Interviewer: The target is 4-hydroxybenzoyl-CoA thioesterase from Verrucomicrobiota.

Target sequence: MSDGRYSFEYQRRVEFHETDLAGIVHFSNFYRYMETAEHEFMRSLGHAIHQQKDEAEIGWPRVSAHCDFRKPAHNGDILTIRVSIEEIRTRSVRYGFSFYLDSTEPPIASGGVAVVCVKFENGGITAIPIPAQIRADLEAAQASAKLVIDK

Starting minibinder: DDDDVLFRVRIDVRGDGRLIVVTAEADRPFAFSFDEDKPAFRAVAAAFAGDDFSADIERDGDNSFVLRLTRN

Designer: Every structure and outcome here is computed, not measured.

Interviewer: The first step makes binder edits V5->R, A43->E and F48->D. On the target, V5 rests against D68 and R70, A43 grazes R32, and F48 contacts A65 and R62, hydrogen-bonding the latter through its backbone.

Designer: The trio is predicted to bind far worse, with no reliable placement. Charging hydrophobic contact positions may be costly, though no edit is isolated.

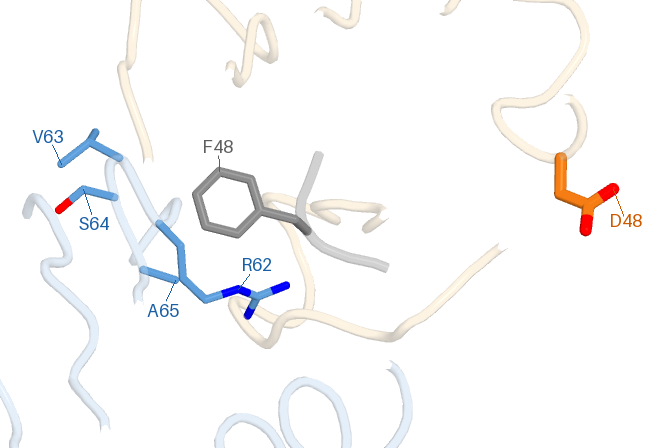
F48->D overlaid on the earlier pose near target R62 and A65, with the old side chain gray, the new orange and target residues blue. Each close-up shows one of several predicted models, with close polar atoms joined by dashes; the text counts only contacts that most of the models share.

Interviewer: What about F7->K and V9->Q? Both first-strand residues touch target F27 and F69, and V9 also meets Y31.

Designer: They are expected to reduce affinity, and the pose becomes uncertain. Polar side chains probably suit this aromatic patch poorly.

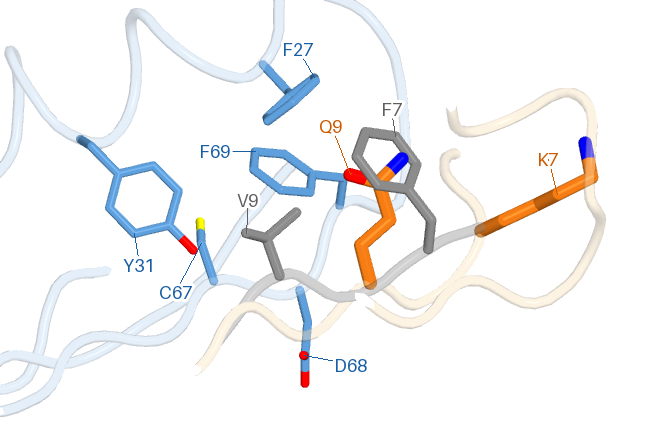
F7->K and V9->Q overlaid on the earlier pose by target F27, Y31 and F69.

Interviewer: And V44->I, where the helix valine lies against target S28 and Y31?

Designer: Predicted binding is essentially unchanged, so the starting design stays. Isoleucine keeps target S28 and exchanges Y31 for F27, apparently an even trade.

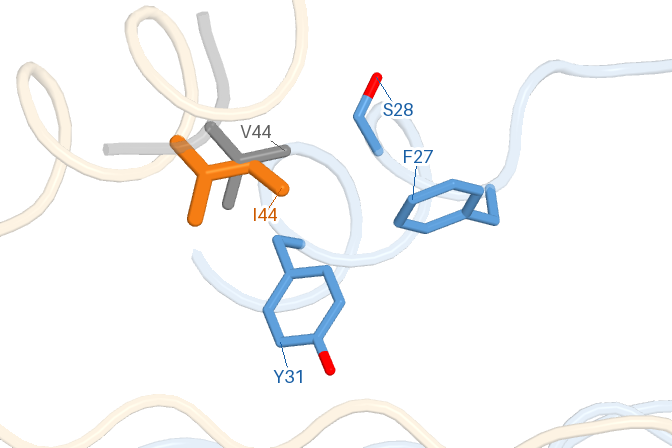
V44->I beside target F27, S28 and Y31.

Interviewer: Next is L6->K. The leucine pairs backbones with target F69 and leans on R70.

Designer: This is computed to be strongly unfavorable, leaving no dependable pose. Lysine may be repelled by that arginine, where leucine offered uncharged packing.

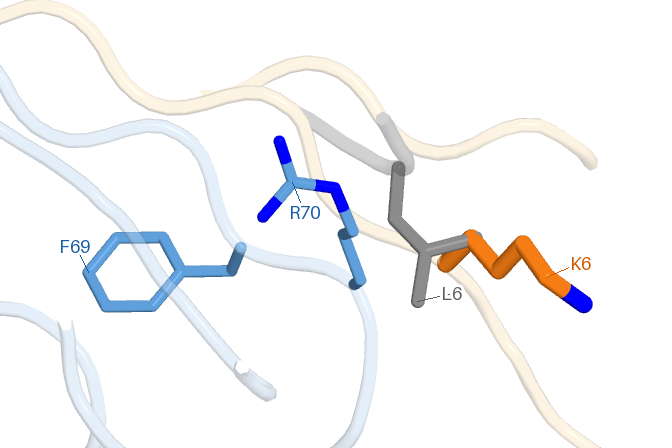
L6->K near target F69 and R70.

Interviewer: How about V13->I with F41->M? V13 pairs with and packs against target V63, while F41 touches target F27.

Designer: Expected affinity holds about level, and neither is kept. Both retain their contacts, suggesting tolerance for other hydrophobic side chains.

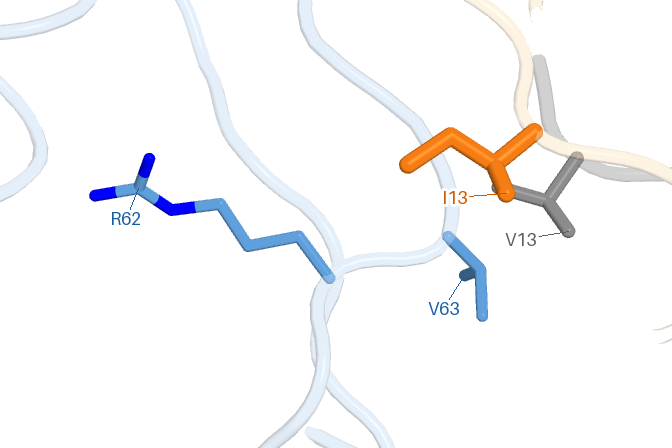
V13->I beside target R62 and V63.

Interviewer: Then comes A40->N, replacing an alanine that skims target H26 and S28.

Designer: It is computed to be neutral and is set aside. Asparagine hydrogen-bonds target H26, but binder V44 loses target Y31 and binder F48 loses target A65, perhaps cancelling the gain.

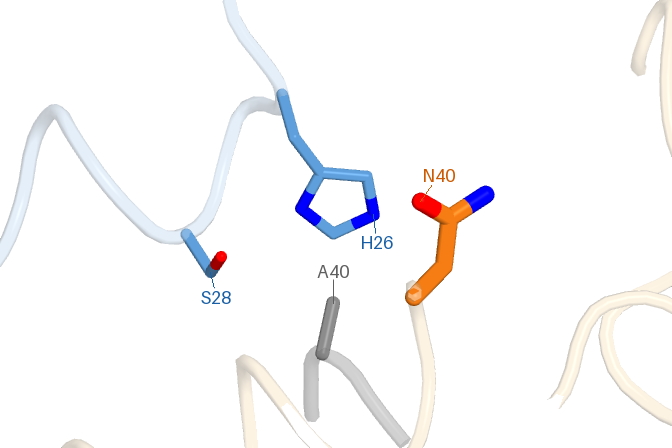
A40->N near target H26 and S28.

Interviewer: Suppose A40->N and V44->I join A47->I, where alanine offers only a backbone hydrogen bond to target R62?

Designer: The combination is expected to enhance affinity and becomes the running best. I47 keeps that bond and packs against target Y31, R32 and R62. N40 and I44 repeat their earlier contacts, while binder F41 leaves target F27. The added hydrophobic coverage plausibly helps, but A47->I is never tested alone.

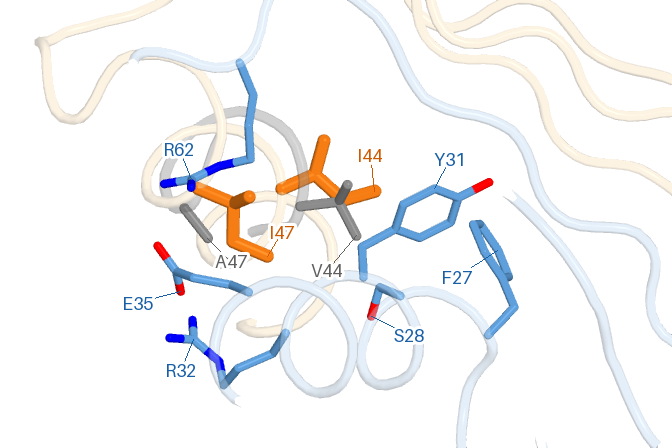
A47->I and V44->I by target F27, S28, Y31, R32 and R62.

Interviewer: From there, what of V9->I, I47->G and F48->M? On the target, V9 touches F27, Y31 and F69, I47 covers Y31, R32 and R62, and F48 meets R62 and A65.

Designer: That variant is predicted to bind worse. I9 preserves the valine's contacts, but G47 scarcely reaches target R62 and M48 makes no lasting contact. Lost helix packing is a likely contributor.

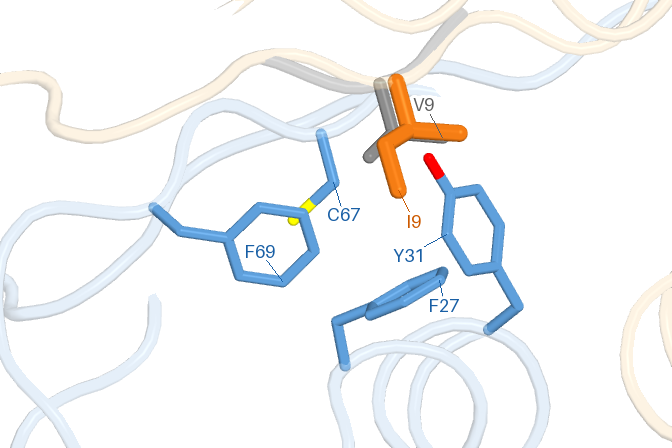
V9->I among target F27, Y31, C67 and F69.

Interviewer: The next step pairs D2->N with R8->A. D2 has no stable partner, and R8 forms a salt bridge with target D68.

Designer: A large drop in affinity is expected, with no trustworthy pose. Removing the charge pair could explain it, although the two edits aren't separated.

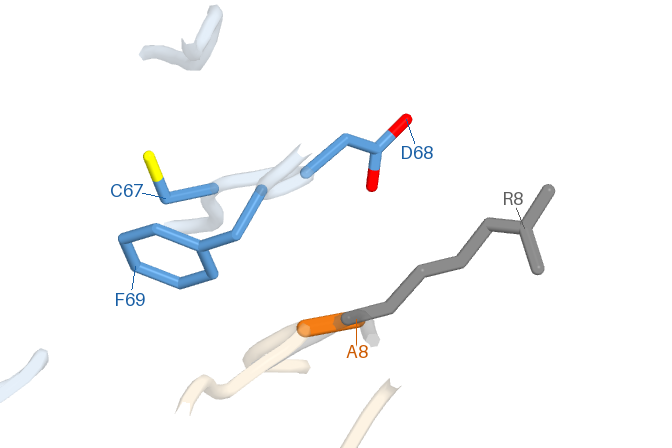
R8->A overlaid on the earlier pose near target D68.

Interviewer: What does N40->T do, given the asparagine's hydrogen bond to target H26?

Designer: It is computed to be unfavorable. Threonine still touches the histidine but loses the bond, possibly because its polar group has a shorter reach.

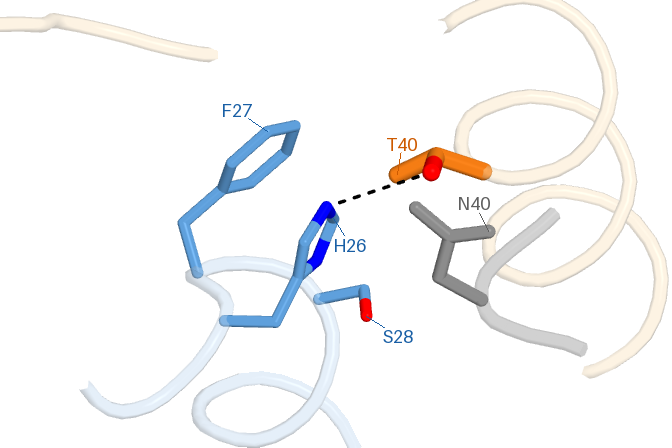
N40->T beside target H26, F27 and S28.

Interviewer: And V9->I with A43->F? V9 sits in the target's aromatic patch, and A43 just brushes target R32.

Designer: Worse binding is predicted. I9 keeps its contacts and F43 gains target S28 and R32, but binder D4 loses a salt bridge to target R70 and binder F48 leaves target A65. The bulky ring may shift the binder, though V9->I appears in two unfavorable variants and could share responsibility.

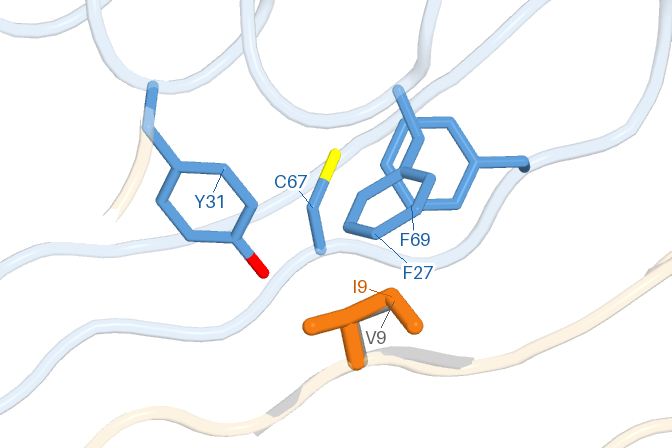
V9->I against target F27, Y31 and F69.

Interviewer: Consider D4->Y and I47->W. D4 makes that bridge to target R70, while I47 contacts target Y31, R32 and R62.

Designer: These are expected to reduce affinity. Y4 hardly touches target R70. W47 hydrogen-bonds target E35 and reaches A65, but gives up R32, and binder F48 loses target A65. The new contacts may not repay the lost ones.

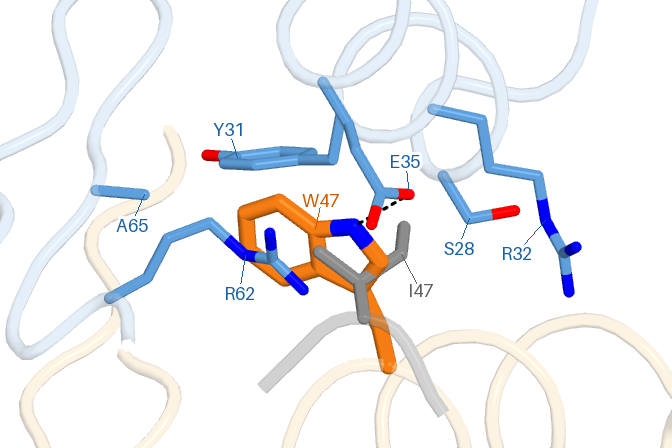
I47->W near target Y31, R32, E35, R62 and A65.

Interviewer: Now F34->T and I44->H. F34 has no consistent target contact, and I44 lies against target F27 and S28.

Designer: The pair is predicted to bind worse. T34 stays off the target. H44 hydrogen-bonds target H26 and S28, but binder N40 loses its bond, and I47 and F48 lose packing. Histidine may compete with its neighbor, or removing F34 may loosen the fold.

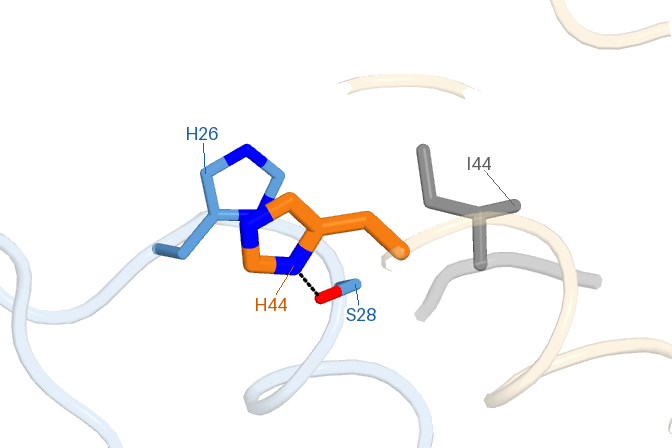
I44->H by target H26 and S28, with the old binder overlaid on the new pose.

Interviewer: What about V5->E with R8->K? V5 touches target D68 and R70, and R8 bridges to that same D68.

Designer: They are computed to be highly unfavorable, and no convincing pose emerges. Lysine keeps the charge, so either arginine's shape may matter or glutamate may sit badly beside the target's aspartate.

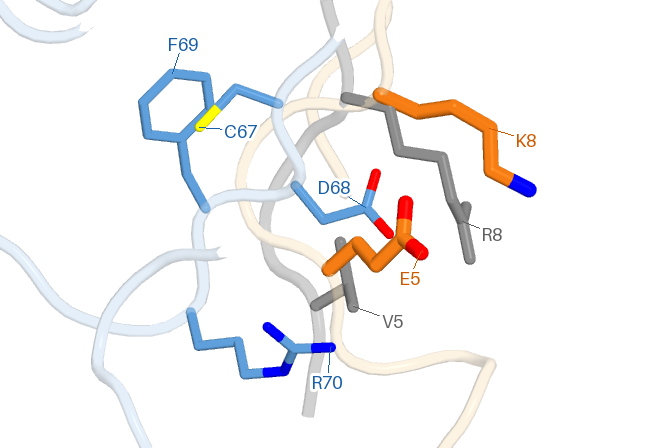
V5->E and R8->K overlaid on the earlier pose near target D68 and R70.

Interviewer: Take D37->L and L69->A. Neither binder residue holds a steady contact with the target.

Designer: Together they are predicted to bind far better, giving a new running best. L37 settles against target F27, while A69 remains off the interface. Binder N40 moves its hydrogen bond from target H26 to the F27 backbone, and binder I11 gains target A65 as F48 loses it. Replacing a charge with leucine beside an aromatic ring plausibly helps, but L69->A could contribute indirectly.

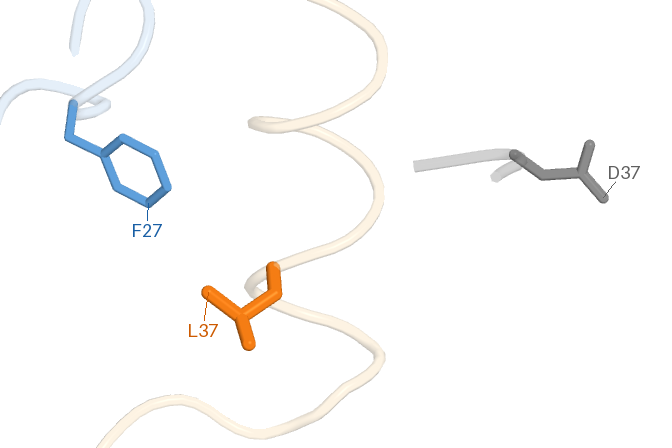
D37->L beside target F27, with the old binder overlaid on the new pose.

Interviewer: And I11->V? The isoleucine touches target Y31 and A65, pairing backbones with the latter.

Designer: This edit is expected to enhance affinity and is kept. Valine retains the pairing and target Y31 but stops packing against A65, while binder F48 gains target Y31. The smaller side chain may let the helix settle closer.

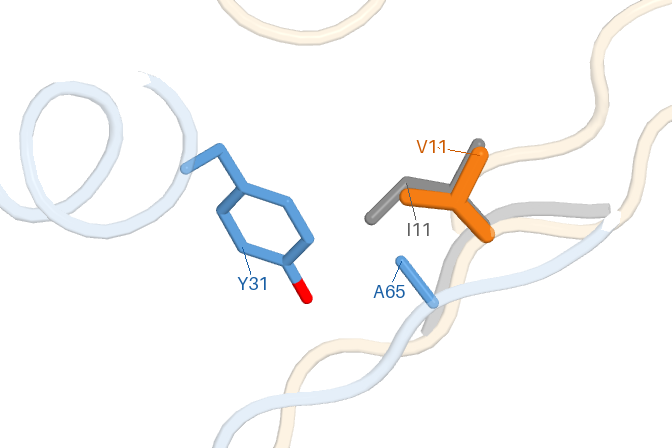
I11->V beside target Y31 and A65.

Interviewer: Which design comes out best overall?

Designer: That one, carrying I11->V, D37->L, A40->N, V44->I, A47->I and L69->A. It has a confident modelled interface and is predicted to bind far better than the start.

Its sequence: DDDDVLFRVRVDVRGDGRLIVVTAEADRPFAFSFDELKPNFRAIAAIFAGDDFSADIERDGDNSFVLRATRN

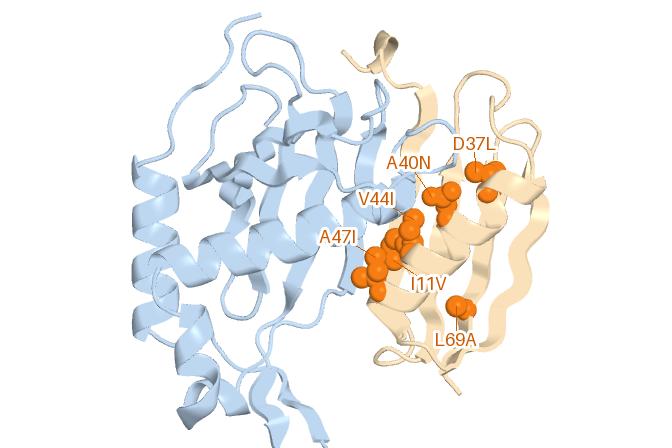
The final complex, with the target pale blue, the binder pale orange and side chains changed from the start as orange spheres.

Interviewer: So what does this target want from a binder?

Designer: The predictions favor a strand that pairs backbones with target V63, A65, C67 and F69, plus hydrophobic cover for target F27, Y31 and F69. On the binder's strand, that means F7, compact V9 and V11, and valine or isoleucine at 13, with V5, L6 and R8 facing target D68 and R70. On the helix, they favor hydrophobic L37, F41, I44, I47 and F48, with N40 hydrogen-bonding target F27 and S28.

They disfavor lysine at binder position 6 and threonine at 40. More tentatively, since these edits come in groups, they argue against charged or polar replacements at hydrophobic contacts, replacing R8, large aromatics at 43 or 47, and glycine at 47.